The target is large ribosomal subunit protein uL23.

Target sequence: MSMTEVKISEERKYDIVRAPVITEKATLIGEHGQVIFRVPLDATKPEIKAAVEGLFKVKVKAVNTLRSKGKVKRFRGTVGKRSDTKKAIVTLAEGHSIDVTTGI

Starting binder sequence: SAEEEARRILRKMRRILRKAERAVRRGRAERFADILTLQLFDVFEEAEEDEGLAEYMEEIEEEFREVYEYIHRKAEEEAARQ

In silico complex, binder last:
């Protein structure tokens, strides 16, 4: 079953893929055809697929996301909360890869 | 202390491993693999952001690798059986 395709602007594509998660673990996950991005909270799976396929010229097999709640912090007796974040894990079709360590 | 914080990180990773093991027993390894991987990444980032954990990062990185490899391997095995 395919994900619904959407058309998004070039600006939106770059906003979605602007913040890949770059760690020493990117190589490990990349060996299994996966890349992780920090994405806007309002980014949908179809938008993420369109952005990755369009900018990196690859075929995306799957997109999954996780929204993480910001931590509550106490500072000088005042309670503050960090913003929520969203991550996407993108699985590339066999034979496709993205090198986030050098192409950014 | 730094040791107590490192143990807390490792317990979080082991909890994710136990979730993956339960998913395997229930035939849902493929379904939950990506979400568990993202949860594992969140825990790892928490450790990376704590400069006080530098001396424990080798152990934390090894646990990350073991949990991720389990999650991914079991998902692939399940997909291949369907």
């Amino acid at each position: 079953m395919s994900m619904t395709e959407v058309k998004i602007s070039e600006e939106r594509k770059y906003d979605i893929v602007r913040a890949p998660v770059i760690t020493e673990k990117a190589t490990l996950i990349g060996e299994h055809g996966q890349v992780i991005f920090r994405v806007p909270l309002d980014a949908t799976k179809p938008e993420i697929k369109a952005a990755v396929e369009g900018l990196f010229k690859v075929k995306v097999k799957a997109v999954n996301t996780l929204r993480s709640k910001g931590k509550v912090k106490r500072f000088r007796g005042t309670v503050g909360k960090r913003s929520d974040t969203k991550k996407a894990i993108v699985t590339l079709a066999e034979g496709h890869s993205i090198d986030v360590t050098t192409g950014i | 202390s730094a040791e107590e914080e490192a143990r807390r990180i490792l317990r979080k990773m082991r909890r994710i491993l136990r979730k993956a093991e339960r998913a395997v027993r229930r035939g849902r390894a493929e379904r939950f693999a990506d979400i568990l991987t993202l949860q594992l990444f969140d825990v790892f980032e928490e450790a990376e952001e704590d400069e006080g954990l530098a001396e424990y990062m080798e152990e934390i990185e090894e646990e990350f690798r073991e949990v991720y490899e389990y999650i991914h391997r079991k998902a692939e095995e399940e997909a291949a059986r369907q």

All structures and effects on binding described here are computed predictions, not laboratory measurements.

## Step 1: Positions 33, 39 and 41

The binder mutations Ala33Arg, Gln39Arg and Phe41Val are together predicted to be beneficial, and the variant becomes the incumbent. All lie on helix 2. Phe41 lies against target Val21, Ile29 and Ile36, whereas the smaller valine meets target Lys87. Arg33 grazes target Gln34 and Thr91, and Arg39, like the glutamine before it, only brushes target Leu66. Binder Tyr68 and His72 lose hydrogen bonds to the target. These contacts do not explain the gain, and no single mutation can be credited.

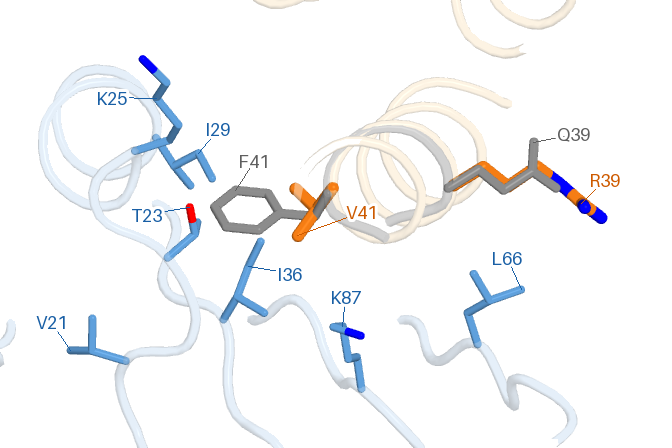
Phe41Val and Gln39Arg, with old side chains gray, new ones orange and target residues, including Ile36, Leu66 and Lys87, blue. These views use one predicted model apiece and draw its polar contacts as dashes; the text goes by what most predictions agree on, which may be fewer bonds.

## Step 2: Position 61

Glu61Gln, on helix 3, is predicted to be neutral, so the incumbent stays. Glutamine keeps the packing against target Lys25 and replaces an unfavorable approach to target Glu24 with a hydrogen bond. It also gives up the salt bridge to that lysine, and the effects may cancel.

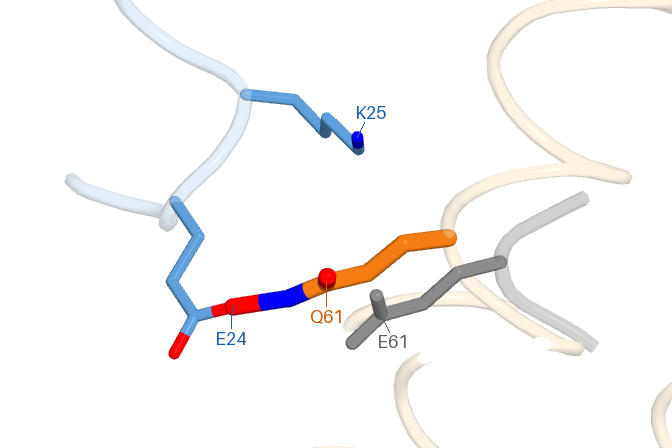
Glu61Gln beside target Glu24 and Lys25.

## Step 3: Positions 37, 41 and 48

Thr37Trp, Val41Thr and Glu48Leu rank far lower and are discarded. In the incumbent, binder Thr37 rests on target Ile89, Val41 meets target Lys87, and Glu48 lies near the like charge of target Glu24. The variant has no reliable pose. Tryptophan may be too bulky here, but its effect cannot be separated from the others.

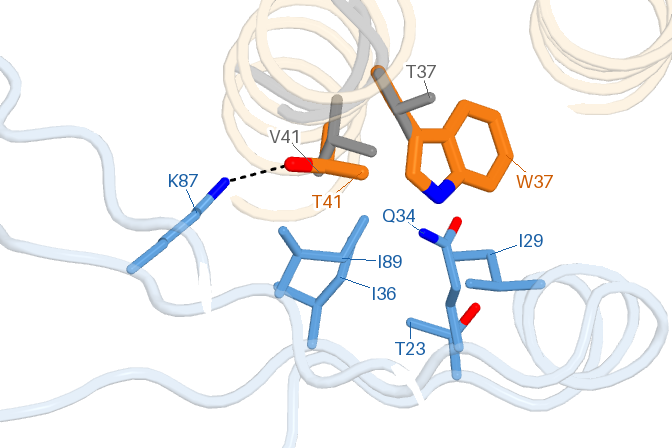
Val41Thr and Thr37Trp near target Ile36, Lys87 and Ile89.

## Step 4: Positions 38, 44 and 76

The calculation strongly disfavors Leu38Phe with Phe44Asp and Glu76Asp, and cannot place this binder with confidence. In the incumbent, which is retained, Leu38 nestles among target Ile36, Thr65, Leu66 and Ile89, Phe44 lies against target Lys25, and Glu76 skims target His32. A rigid ring might crowd the leucine's site, while aspartate at 44 removes nonpolar surface.

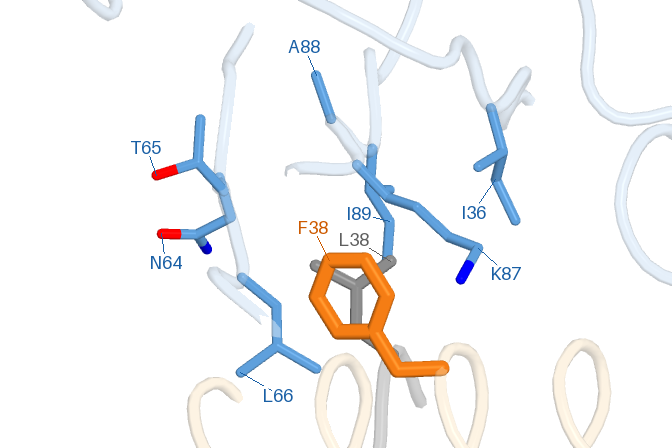
Leu38Phe among target Ile36, Thr65, Leu66 and Ile89.

## Step 5: Position 38

Leu38Gly alone is predicted to impair binding severely and is dropped. Glycine makes only glancing contact with target Leu66 and Ile89, and contacts regained by binder Arg65 and Tyr68 do not compensate. Leucine probably anchors helix 2 on the target's strands; glycine leaves that surface uncovered and also tends to destabilize helices.

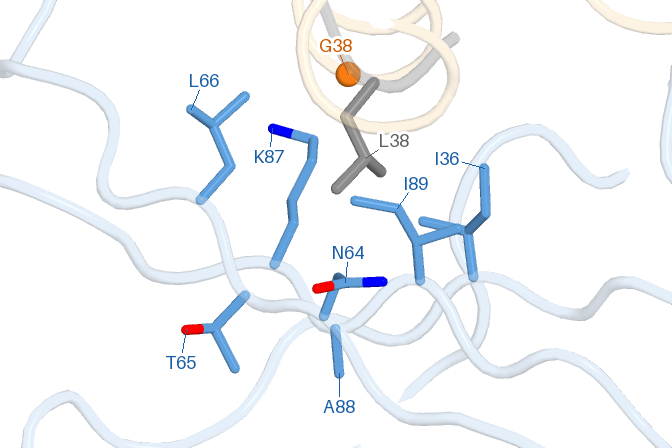
Leu38Gly beside target Ile36, Leu66 and Ile89.

## Step 6: Position 72

His72Tyr, on helix 3, is favored by the calculation and joins the incumbent. Both rings pack against target His32. Nearby, binder Arg65 settles on target Leu28, Tyr68 hydrogen-bonds to target Gln34, and Glu69 to target His32, although binder Glu49 loses a salt bridge to target Arg82. The larger ring may seat helix 3 more snugly.

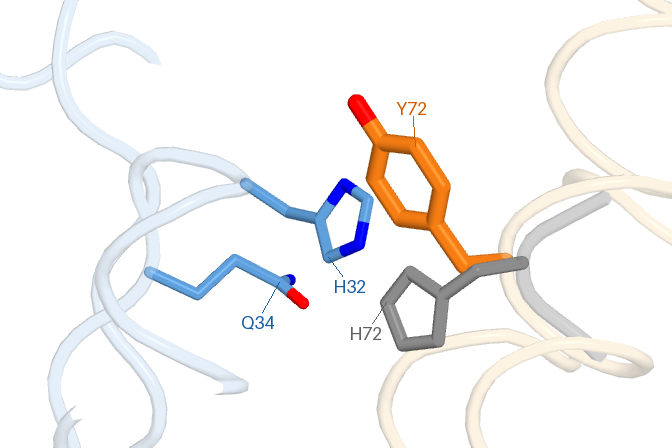
His72Tyr beside target His32 and Gln34.

## Step 7: Position 65

Arg65Leu is predicted to be deleterious and is not kept. Either side chain on helix 3 rests against target Leu28, so the contacts leave the loss unexplained. Arginine's long stem may already supply enough nonpolar surface, with a charged tip better suited to water.

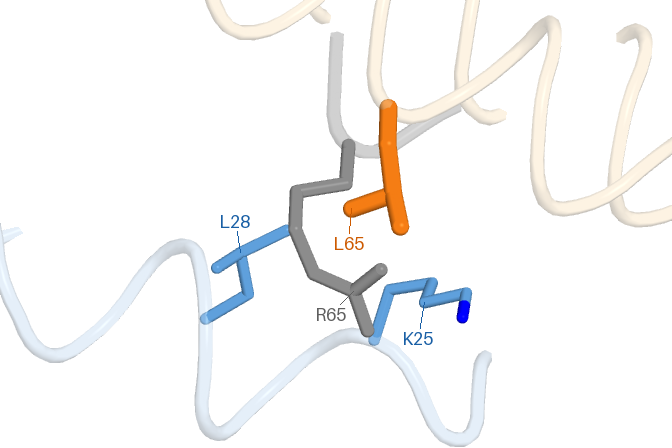
Arg65Leu near target Lys25 and Leu28.

## Step 8: Positions 29, 44 and 68

Ala29Ile, Phe44Leu and Tyr68Leu rank higher, giving a new incumbent. Binder position 29 has no persistent target contact before or after. Position 44 moves from target Lys25 to Ile22. Leu68 keeps target Leu28 and Ile29 and adds Ala26, relinquishing the tyrosine's contact with His32 and hydrogen bond to Gln34. Binder Thr37 now reaches target Ile29 and Arg39 rests on target Leu66, while Val41, Arg65 and Glu69 lose contacts. Closer nonpolar fit may explain the gain, which belongs to the set.

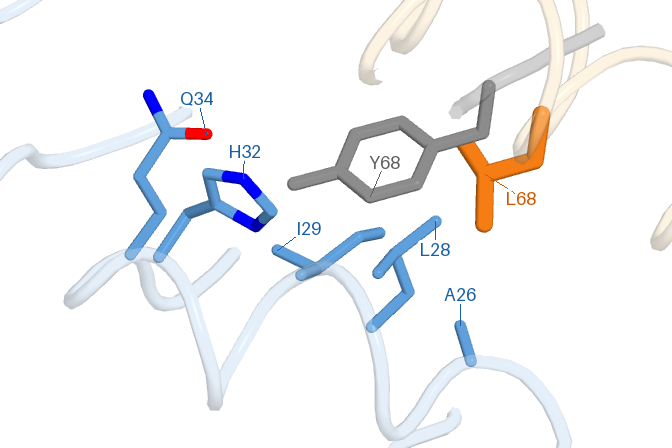
Tyr68Leu among target Ala26, Leu28, Ile29, His32 and Gln34.

## Step 9: Positions 33, 34 and 61

Arg33Gly, Asp34Met and Glu61Arg are predicted to be highly deleterious, leaving the incumbent in place. Glycine loses the arginine's faint contacts. Methionine still packs against target Asn64 and Ile89 but lacks the aspartate's hydrogen bonds to target Gln34 and Asn64. Arg61 pairs with target Glu24 instead of Lys25. The lost hydrogen bonds are a plausible cause, as is glycine within a helix.

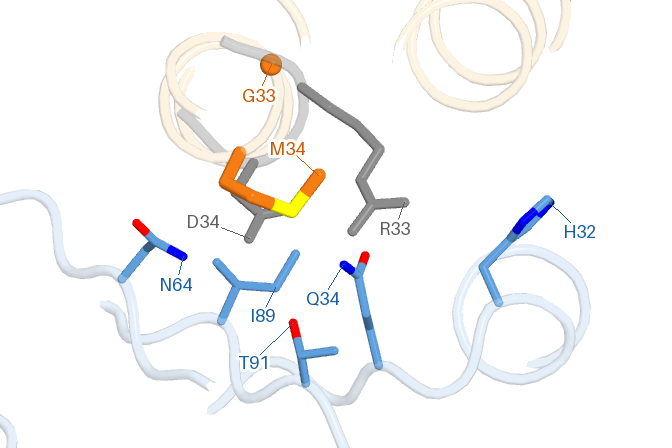
Asp34Met and Arg33Gly near target Gln34, Asn64, Ile89 and Thr91.

## Step 10: Positions 33, 45 and 68

Arg33Leu, Glu45Trp and Leu68Glu rank much lower and are set aside. No dependable pose emerges. Binder Arg33 is peripheral, but tryptophan cannot replace Glu45's salt bridges to target Arg38 and Lys87, and glutamate at 68 puts charge where leucine covers target Ala26, Leu28 and Ile29. Either mismatch could be costly.

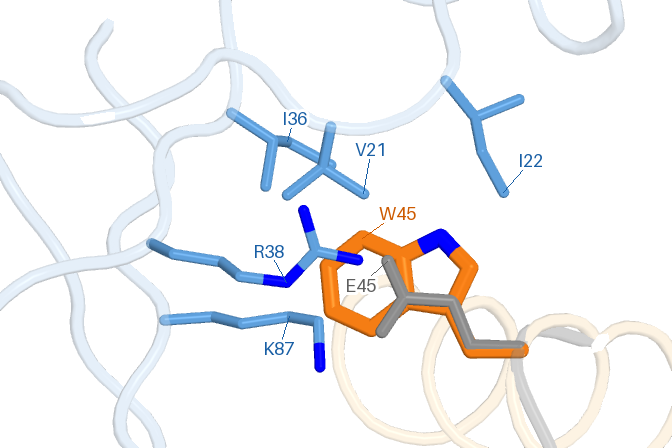
Glu45Trp, with the variant overlaid on the incumbent's pose, near target Arg38 and Lys87.

## Step 11: Position 46

Glu46Trp, on helix 2, leaves predicted binding about the same and is not adopted. Glutamate both packs against target Lys71 and forms a salt bridge with it; tryptophan only packs. A broad ring against the lysine may make up for the lost ion pair.

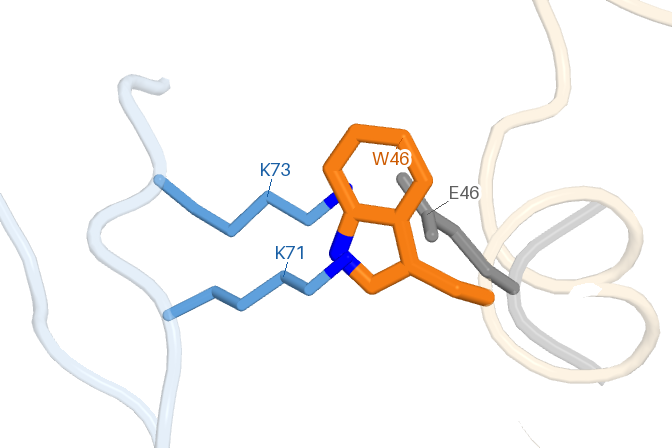
Glu46Trp near target Lys71 and Lys73.

## Step 12: Position 72

The calculation disfavors Tyr72Leu, so tyrosine remains. In this incumbent, it spans target Leu28, Ile29, His32 and Gln34 and hydrogen-bonds to the glutamine. Leucine retains only Leu28 and His32, while binder Arg39 and Phe64 also lose contacts. Together with step 6, this suggests that the site rewards tyrosine's reach and hydroxyl group.

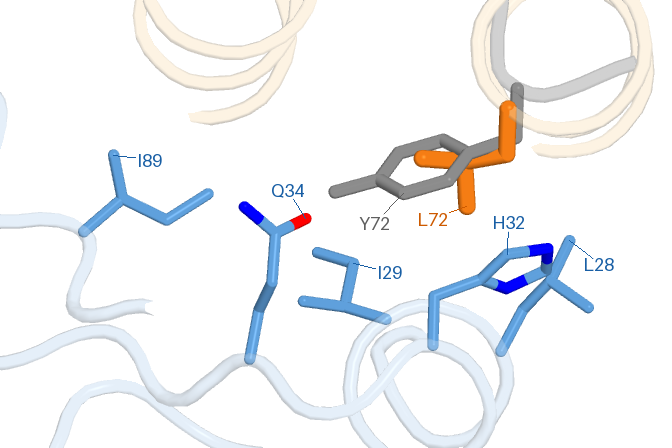
Tyr72Leu beside target Leu28, Ile29, His32 and Gln34.

## Step 13: Positions 33, 68 and 72

Arg33Ala, Leu68Tyr and Tyr72Arg are predicted to be neutral overall, and the incumbent stands. Alanine drops the marginal contacts at 33. Arg72 reaches target His32 and Gln34 but not Leu28 or Ile29. Tyr68 lacks the leucine's contact with target Ala26, yet covers Leu28, Ile29 and His32 and takes over the hydrogen bond to Gln34. One tyrosine may thus substitute for the other.

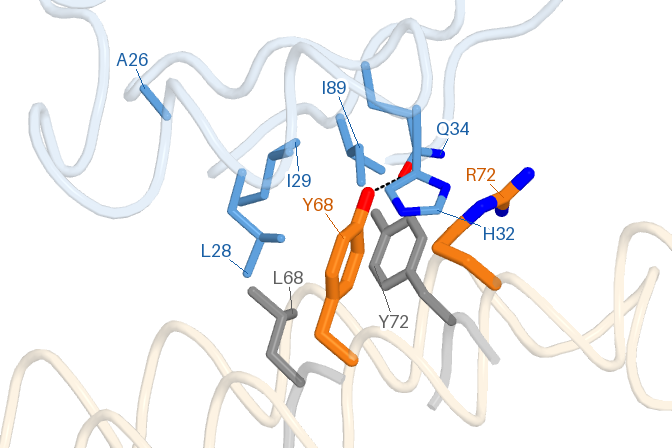
Leu68Tyr and Tyr72Arg near target Leu28, Ile29, His32 and Gln34.

## Step 14: Positions 8, 64 and 76

Arg8Glu, Phe64Arg and Glu76His are predicted to impair binding greatly and are rejected. Glu8, on helix 1, ends a like-charge approach to target Lys71, and His76 loses a slight touch on target His32. Phe64 rests on target Ala26, whereas arginine lies against target Lys25. Binder Glu61 loses its salt bridge to that lysine, and Leu68 leaves target Ala26. Positive charge at 64 may be unsettling this region.

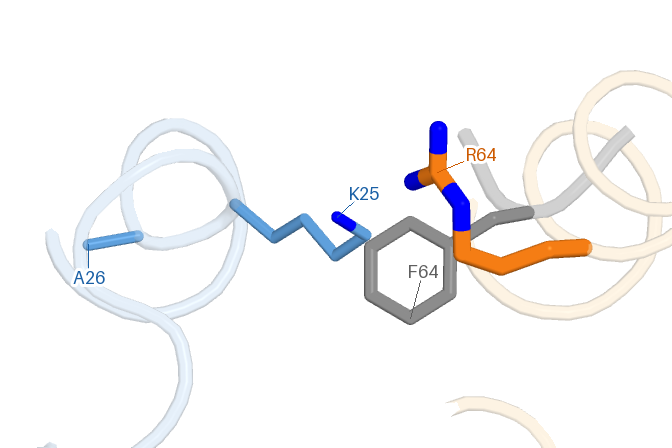
Phe64Arg beside target Lys25 and Ala26.

## Step 15: Positions 32, 39 and 48

Phe32Leu, Arg39Tyr and Glu48Arg rank far below the incumbent and are not carried forward. The pose shifts. Leu32 grazes target Ile29, where phenylalanine had no lasting target contact, and Tyr39 loses target Leu66. Arg48 forfeits the glutamate's salt bridge to target Lys25 and merely brushes target Ile104. Binder Leu38 leaves target Ile36. Charge reversal may drive the shift, though altered packing within the binder could contribute.

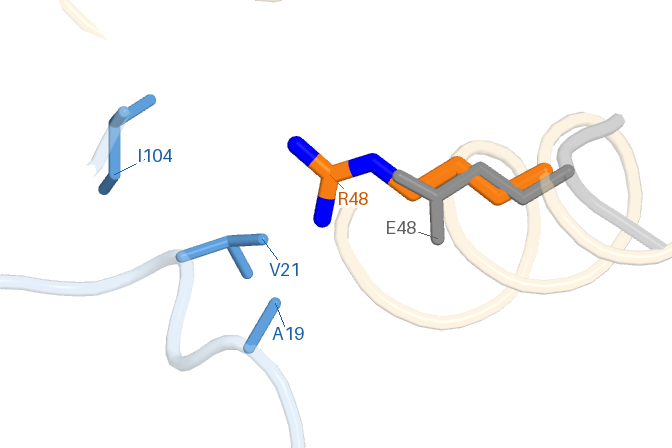
Glu48Arg, with the old binder overlaid on the new pose, near target Ala19, Val21 and Ile104.

## Step 16: Position 69

Glu69Thr, on helix 3, is predicted to be neutral and is not retained. Glutamate packs against target Leu28, which the shorter threonine scarcely reaches. This contact apparently contributes little.

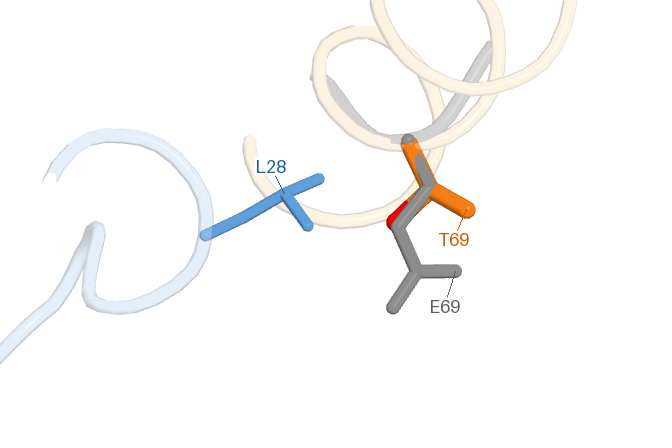
Glu69Thr beside target Leu28.

## What the target asks of a binder

The best design is the incumbent from step 8, which ranks far higher than the start and has a confidently predicted interface. It carries Ala29Ile, Ala33Arg, Gln39Arg, Phe41Val, Phe44Leu, Tyr68Leu and His72Tyr.

Final binder sequence: SAEEEARRILRKMRRILRKAERAVRRGRIERFRDILTLRLVDVLEEAEEDEGLAEYMEEIEEEFREVLEYIYRKAEEEAARQ

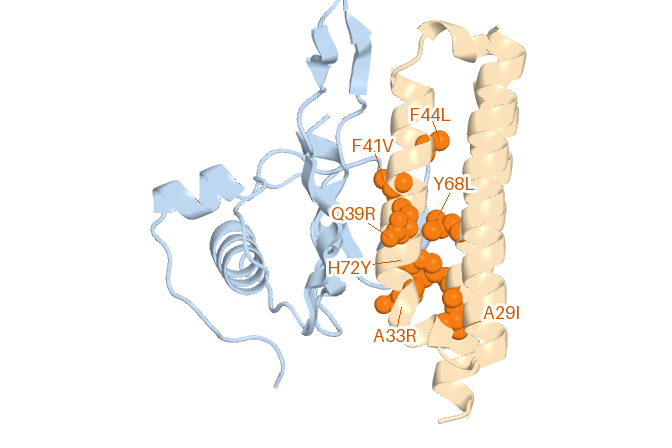
The whole final complex, with the target pale blue, the binder pale orange and side chains changed from the start as orange spheres.

The predictions favor nonpolar packing by two binder helices. On helix 2, Leu38 covers target Ile36, Leu66 and Ile89, flanked by the modest side chains of Thr37, Val41 and Leu44. On helix 3, Phe64, Leu68 and Tyr72 cover the target from Ala26 to Gln34. Tyrosine does better than histidine or leucine at 72, although tyrosine at 68 with arginine at 72 does about as well in a variant that also carries Ala33.

Acidic binder residues border this packing in the model. Asp34 hydrogen-bonds to target Gln34 and Asn64, Asp42 and Glu45 pair with target Lys87, Glu45 also with target Arg38, and Glu48 with target Lys25. Binder positions 46, 61 and 69 each tolerate the uncharged replacement tried alone.

The calculation argues most directly against glycine at 38 and leucine at 65 or 72. Less certainly, because these changes come in groups, it argues against bulky rings at 37, 38 or 45, charge at 44, 64 or 68, loss of Asp34, and positive charge at 48.